# Substitutions in a minibinder against FAM136A

The target is protein FAM136A from Digenea.

Target sequence: MDLDHSMERKINEMQETYMQKMQNELTKLDREFLRKMQAAYFRCGVKCCEDSESSVSDVQSCIERCEVPLTQAHNLMQSEMSSFQSRINQCSVECADRARDRMVQDPTEEQIQTAKRQVLDCAKNCVETQLTTGLPALVSRLTHQLKKLKSDQLKLAP

Starting binder sequence: MSSSSSSSSSSRRRLERLDEAIQAFQDIPVLNHEEPDVMADMQFAGGDPDRVEELEERLAEIKKKKKAALKKALS

The two are predicted to dock like this:
Amino acid sequence: MDLDHSMERKINEMQETYMQKMQNELTKLDREFLRKMQAAYFRCGVKCCEDSESSVSDVQSCIERCEVPLTQAHNLMQSEMSSFQSRINQCSVECADRARDRMVQDPTEEQIQTAKRQVLDCAKNCVETQLTTGLPALVSRLTHQLKKLKSDQLKLAP
Amino acid sequence: MSSSSSSSSSSRRRLERLDEAIQAFQDIPVLNHEEPDVMADMQFAGGDPDRVEELEERLAEIKKKKKAALKKALS
């Protein structure tokens, strides 16, 4: 296996940037929406348990209803993150397809190494472009949807 | 005179290595998605040292797989 320290550094920096930006946005959504919705779920569940007239089955049904807005929020986040990942993967596949289409029939080792570097640079740009445009769009969509779920959750409180 | 079949065999193997490198690199975004999920679970595992240890082991394995995928892609 051949290690290129310059290319390895570039890919490690891309991975670190991707993880840092994703974590920052997840932390913001957690603070603004998910953590507060989690707390509301717990408060709702406490009220279910405090009703001394409810059967065990009634308490369980009550708790399950309390959880619905939080479950919907988690599903929305999973769906948006899956779509975001899929767009990066599609862009990376296009990088590979172009390199294969341009490859000569009997390539030298130098031509293979050049193609590998070109694919990795192109895929790096895919990630960076999606972080610049796709991630803010994802956050905007999630923010609108989570605001509605949080508002609906608060309306359930008497 | 050099054999054309020997040249074709070397070119075939070089193209196979390119395809393998591309595949290894494309595994990295999948592993990047799993890492935040594990880190989020760790936020709710406080107070249970066995669960924290399990999640730390899983995170270390994901990072090891990413390192191996990068080495294969650059080979």

Every structure and binding effect described here is computed rather than measured.

## N32A

Could you say whether N32A is a favourable change for binding?

Prediction: Neutral, so the starting binder remains the working design. N32, on the binder's first helix, has no stable target contact in this pose, and alanine only grazes target Q85. Binder F25 loses its contact with target L120 at no evident cost.

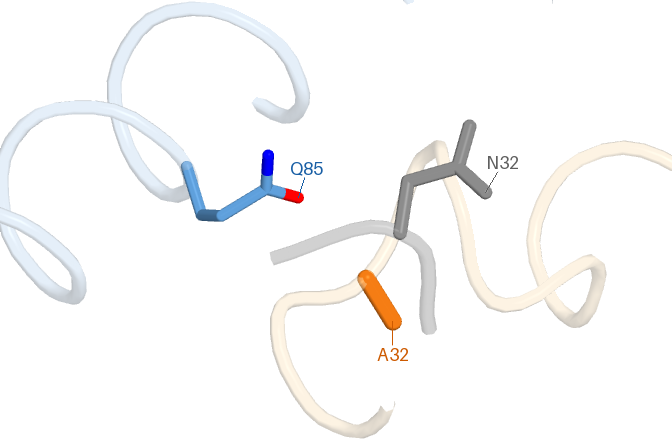
N32A near target Q85, with the old binder overlaid on the new pose; close-ups show old side chains in gray, new ones in orange and target residues in blue. Each close-up shows one of several predicted models, with close polar atoms joined by dashes; the discussion ignores those that don't recur across predictions.

## L18K/E35D/K71R

Would dropping L18K/E35D/K71R from the panel mean missing a better binder?

Prediction: No, drop it; binding is expected to decline. The variant cannot be placed reliably on the target. Binder L18 originally lies against target I112, A115 and K116, a largely nonpolar surface that may suit lysine poorly. E35D also shortens a side chain touching target M19, while K71 has no lasting contact to lose.

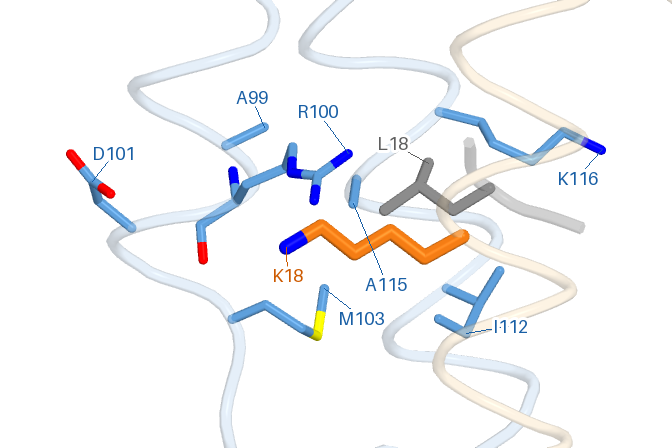
L18K overlaid on the earlier pose, near target M103, I112, A115 and K116.

## F25N/M39A/K71Y

Does F25N/M39A/K71Y give better affinity than the working design has?

Prediction: No, the computed affinity is far poorer, and no convincing complex emerges. In the working design, F25 rests on target I11, L120 and A123, and M39 on target Q23. Shrinking both plausibly removes important hydrophobic packing, though neither effect can be separated from K71Y.

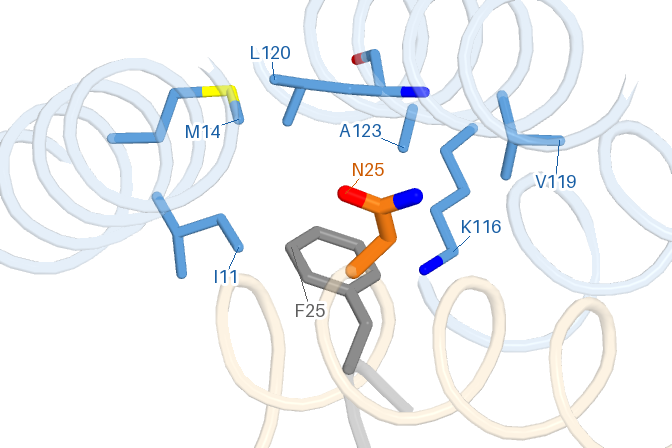
F25N among target I11, M14, V119, L120 and A123.

## E20S

What is the expected binding outcome of E20S?

Prediction: Probably improved binding, and this variant becomes the working design. Neither glutamate nor serine at this first-helix position holds a target contact. Elsewhere, binder A40 gains packing on target M81 and binder F25 loses it on target I11. These shifts do not clearly explain the gain.

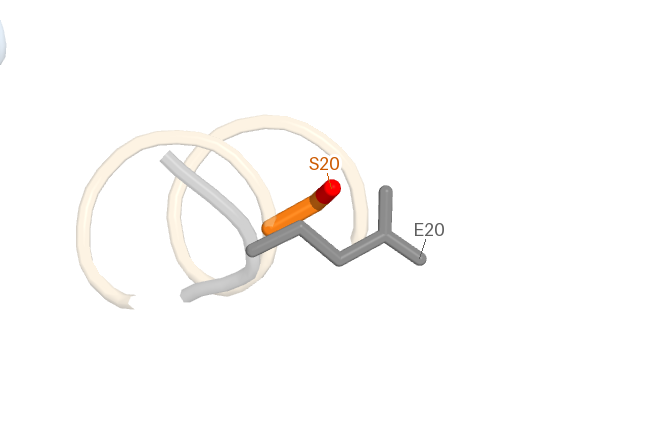
E20S, with no target residue close enough to be drawn.

## F25Y/L31F/S75I

How does F25Y/L31F/S75I compare with the working design?

Prediction: It probably underperforms by a wide margin, and its pose is uncertain. F25Y adds a hydroxyl to a ring lying against target M7, K116, V119 and L120. L31F enlarges a residue fitted against target M14 and A123, and S75I alters the terminal residue whose backbone hydrogen-bonds to target K116. Crowding or a buried hydroxyl could be responsible.

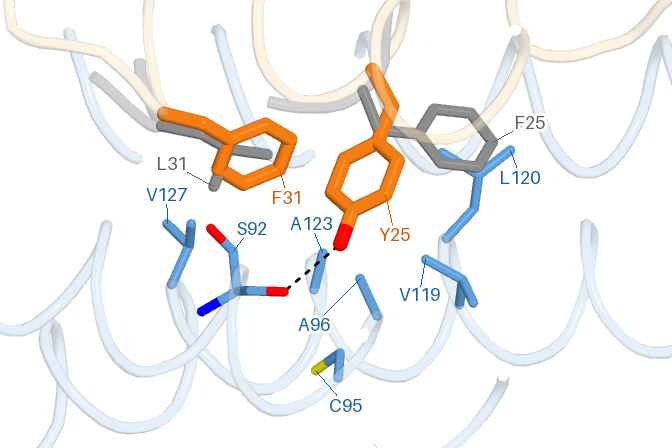
L31F and F25Y near target S92, A96, V119, L120 and A123.

## D19E

What does D19E do to binding?

Prediction: It weakens binding in the model, so D19 stays. Both acids form a salt bridge with target R100, and the longer glutamate also packs against it. Binder A40, however, loses contact with target M81. The extra length may shift the helix, but the local contacts do not account for the decline.

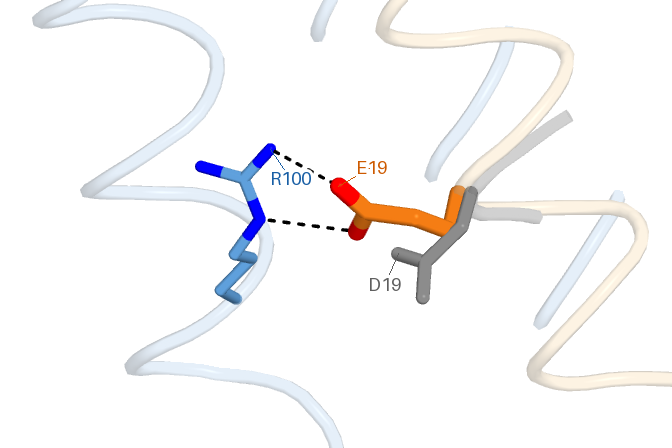
D19E beside target R100.

## L15I/I22Y/L31H

Would you call L15I/I22Y/L31H favourable for binding?

Prediction: No, it is predicted to be unfavourable. Binder position 15 loses target P107, and position 22 keeps target A96 but loses R100. H31 touches target N89, giving up leucine's backbone hydrogen bond there and its packing on target M14 and A123. These losses, partly of nonpolar contact, seem to outweigh gains farther along the helix, such as binder F44 meeting target L70.

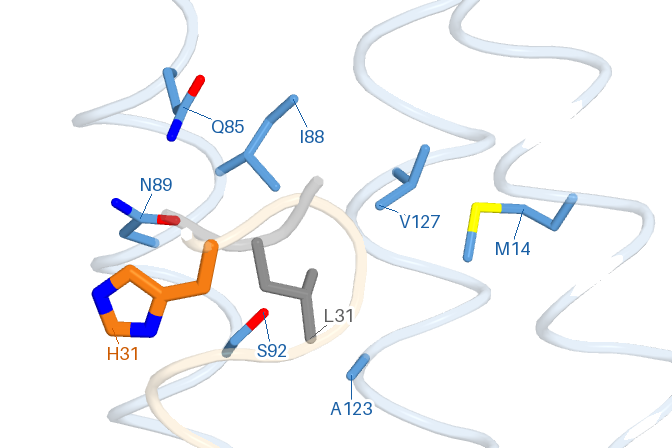
L31H near target M14, N89, S92 and A123.

## M39K

I'm tempted to drop M39K. Would I miss a better binder?

Prediction: No, drop it; modelled binding falls sharply. Binder M39 nestles against target M19, M22, Q23 and L26, whereas lysine keeps only M19. Neighbouring A40 also loses target M81. This lone substitution suggests that the patch needs a hydrophobic partner and accommodates a charged tip poorly.

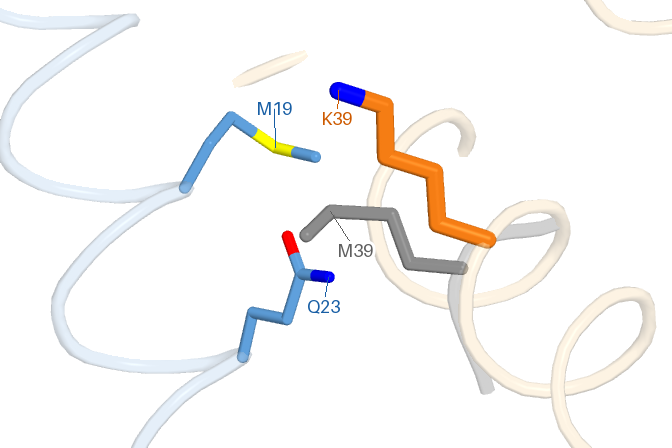
M39K near target M19 and Q23, with the old binder overlaid on the new pose.

## L15I/R17K/A40E

Does L15I/R17K/A40E raise affinity above that of the working design?

Prediction: No, expected affinity is much poorer, with no dependable pose. Each substitution alters an existing contact: L15 with target P107, the R17 salt bridge with target E109, and A40 with target M81. Lysine keeps the positive charge but has less reach, while glutamate brings charge beside a methionine. Any of these changes could contribute.

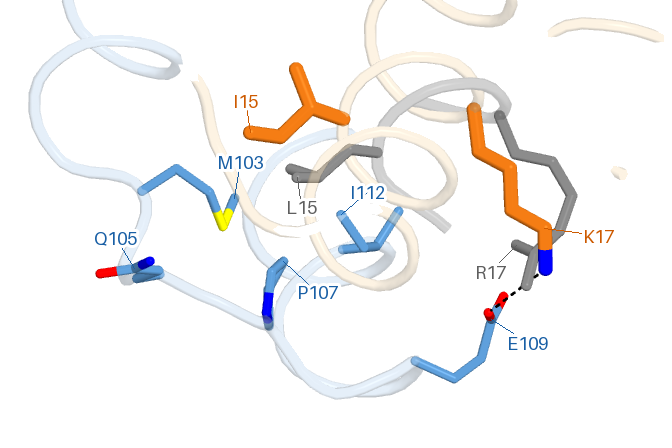
L15I and R17K near target M103, P107, E109 and I112.

## L18S/H33S/L70D

What binding outcome should we expect from L18S/H33S/L70D?

Prediction: Probably greatly diminished binding, and the model finds no trustworthy arrangement. In the working design, L18 covers target M103, I112 and A115, while L70, on the second helix, covers target I11. H33 lies along target S82, Q85 and S86, hydrogen-bonding to S86. Replacing both leucines with small polar or charged residues plausibly strips hydrophobic anchors from both helices.

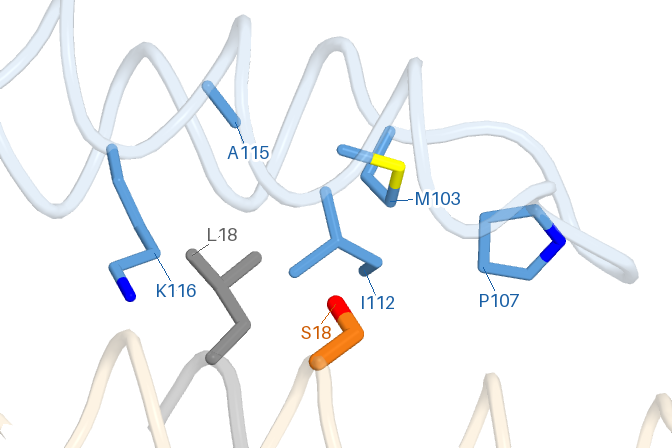
L18S overlaid on the earlier pose, near target M103, I112 and A115.

## A40E/K66H/L70F

How does A40E/K66H/L70F measure up to the working design?

Prediction: It probably underperforms badly. Binder position 40 trades target M81 for Q78, and position 66 loses target Q15. F70 touches target M7 and E8 as well as leucine's partner I11, yet this wider contact does not rescue the variant. Both variants containing A40E fare much worse, which casts suspicion on it without isolating it.

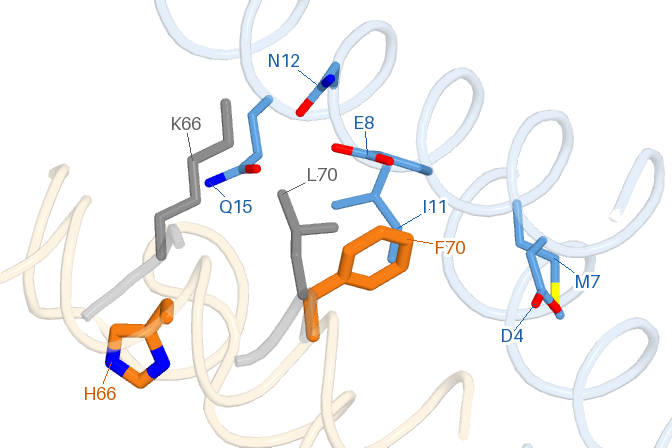
L70F and K66H near target M7, E8, I11 and Q15.

## R14K/H33A/P36I

What effect does R14K/H33A/P36I have on binding?

Prediction: It strengthens computed binding greatly, and all three substitutions join the working design. Binder I36 keeps proline's contacts with target Y18 and Q85 and adds M19 and M22. K14 preserves the hydrogen bond to the backbone of target P107 but loses target E109. A33 keeps target Q85 while giving up S82 and S86.

Isoleucine suits the methionine-rich surface, and removing proline may steady the helix. That is a plausible explanation, but no variant tests P36I alone.

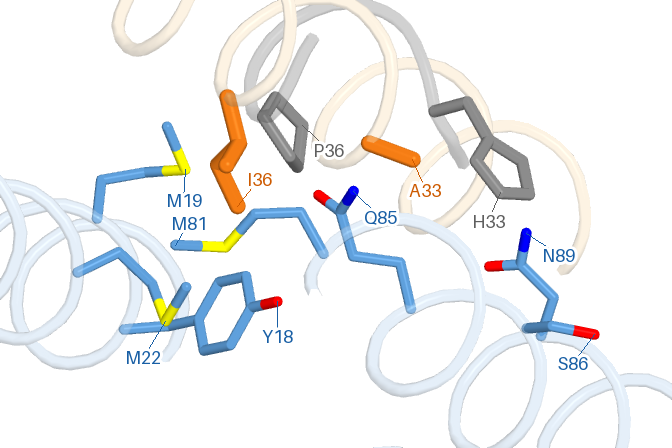
P36I and H33A near target Y18, M19, M22, Q85 and S86.

## S7M/P29N/G46S

Could you tell me whether S7M/P29N/G46S favours binding?

Prediction: It is computed to be neutral and is not carried forward. Binder N29 packs against target N89 and hydrogen-bonds to S92, both of which proline only brushes. M7 gains a faint contact with target Q105, while loop residue S46 loses glycine's faint contacts with target Q38 and F42. Binder Q26 loses its hydrogen bond to target R100, so gains and losses may cancel.

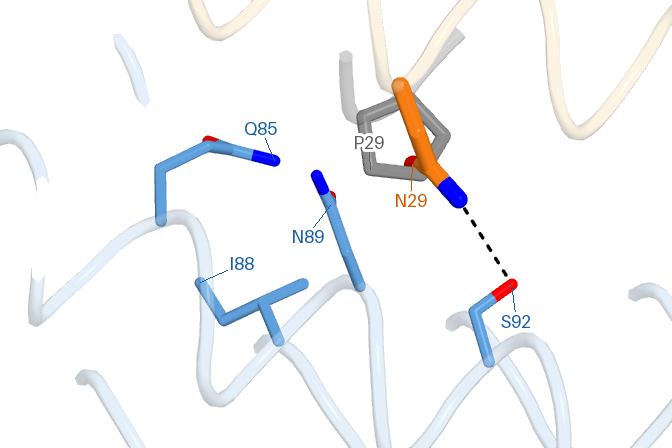
P29N near target Q85, I88, N89 and S92.

## D41S

If I leave D41S off the panel, do I lose a better binder?

Prediction: No, it is expected to bind about the same, and D41 stays. The binder's aspartate hydrogen-bonds to target H74, which serine scarcely reaches. The bond apparently adds little, perhaps because water can satisfy these polar groups equally well.

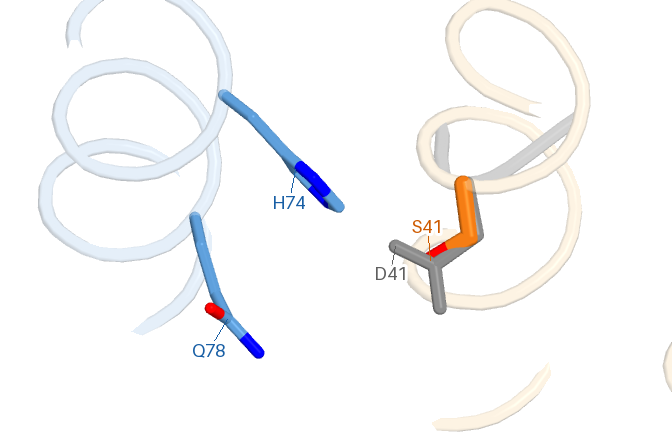
D41S near target H74 and Q78.

## S7T

Does S7T give better affinity than the working design?

Prediction: No, modelled affinity is about equal, so S7 stays. Near the binder's N-terminus, serine has no persistent partner, whereas threonine hydrogen-bonds to Q105 in a target loop. A bond at this edge of the interface seems to be worth little.

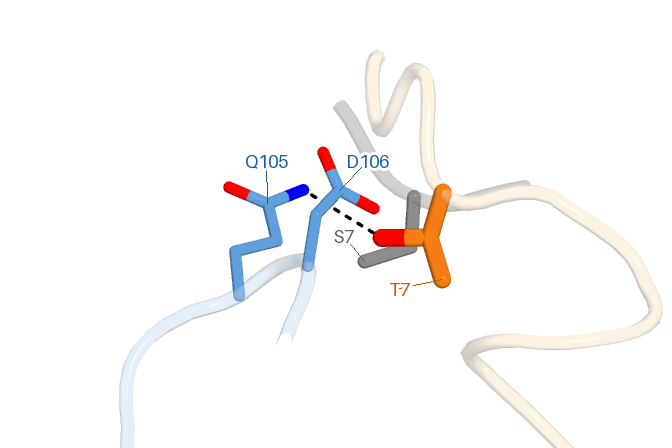
S7T near target Q105 and D106.

## L18Q/N32S/A33Y

What is the likely binding outcome of L18Q/N32S/A33Y?

Prediction: Probably much diminished binding, in a different pose. Binder Q18 loses leucine's packing on target M103, I112, A115 and K116. S32 only skims target Q15, where asparagine makes a hydrogen bond while packing on target Y18 and M19. Position 33 moves from target Q85 to E8, I11 and L120. Losing the leucine anchor, adding a bulky ring, or both may displace the binder.

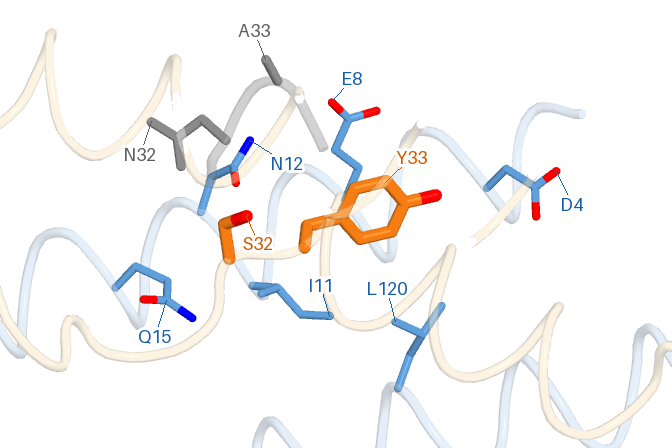
A33Y and N32S near target E8, I11, Q15 and L120, with the old binder overlaid on the new pose.

## K14F/D37Y/Q43F

How does K14F/D37Y/Q43F perform against the working design?

Prediction: It probably falls far short. Binder F14 loses the hydrogen bond to the backbone of target P107 and the packing on target I112. F43 still lies against target L26, D30 and L34 but cannot make glutamine's bond to the L26 backbone. Y37 trades a bond to target Q85 for packing on target M81 and S82 and a bond to the S82 backbone. The rings appear to be poor replacements for well-placed polar groups.

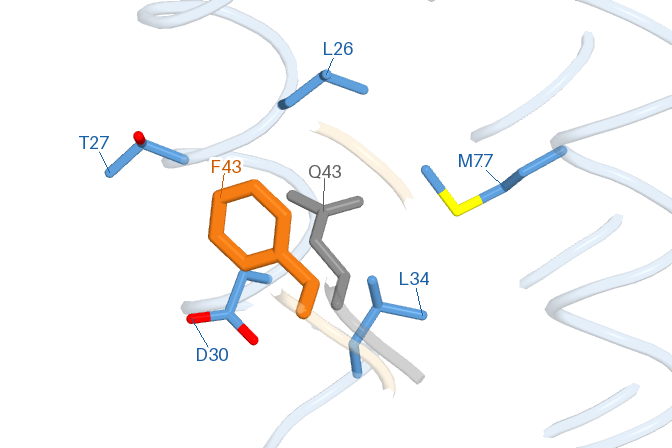
Q43F near target L26, T27, D30 and L34.

## D19E/P29L/M39F

What does D19E/P29L/M39F do to binding?

Prediction: It strengthens predicted binding and becomes the working design. Where proline only grazes target I88, N89 and S92, binder L29 packs on target M14 and hydrogen-bonds through its backbone to target Q85. F39 preserves methionine's contacts with target Q23 and L26, and E19 keeps the salt bridge to target R100 while adding packing.

D19E is unfavourable alone in an earlier background, so the gain may come from the other substitutions or from the changed context.

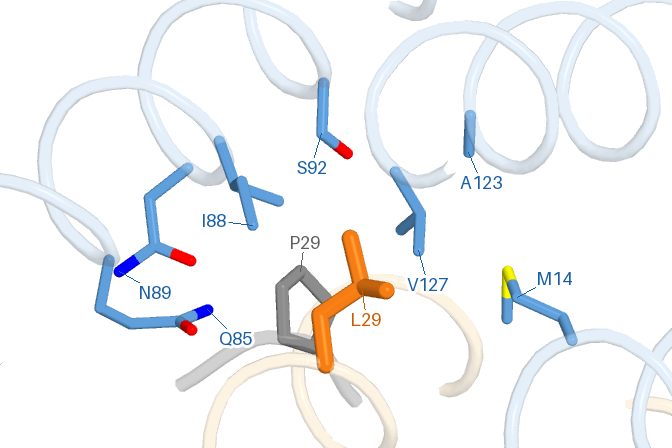
P29L near target M14, Q85, I88, N89 and S92.

## What the predictions favor

The best design carries R14K/D19E/E20S/P29L/H33A/P36I/M39F. It is predicted to bind far better than the starting binder, with a confidently modelled interface.

Final binder sequence: MSSSSSSSSSSRRKLERLESAIQAFQDILVLNAEEIDVFADMQFAGGDPDRVEELEERLAEIKKKKKAALKKALS

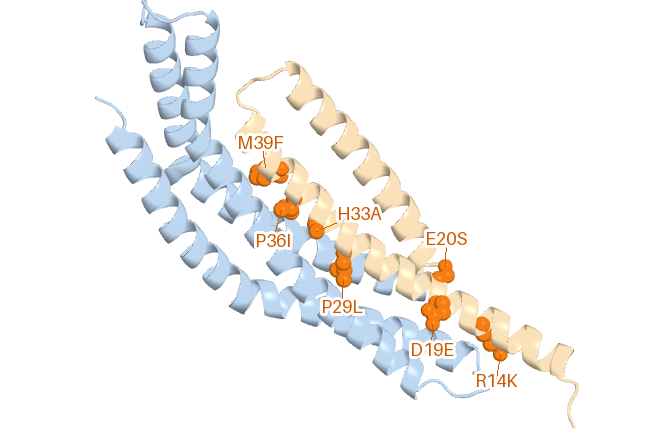
The final complex, with the target in pale blue, the binder in pale orange and side chains that differ from the start as orange spheres.

The predictions favor a long hydrophobic stripe on the binder's first helix. L18 meets target I112 and A115, I22 meets target A96 and V119, and F25 meets target M7, I11, V119 and L120. Farther along, L29 covers target M14, I36 and F39 cover the patch spanning target Y18 to L26, and F44 meets target L34, L70 and M77. Small A33 and A40 fit beside target Q85 and M81. On the second helix, L70 and L74 cover the target's N-terminal helix.

Polar side chains are favored where they have specific partners: K14 and Q43 for the target backbone at P107 and L26, R17 for target E109, and an acid at 19 for target R100. Side-chain hydrogen bonds from binder positions 7 and 41 seem to matter little.

The clearest thing to avoid is lysine at binder position 39. The predictions also disfavor polar replacements for L18 or F25, glutamate at 40, and aromatic rings in place of K14 and Q43, although those changes are tested only in combination.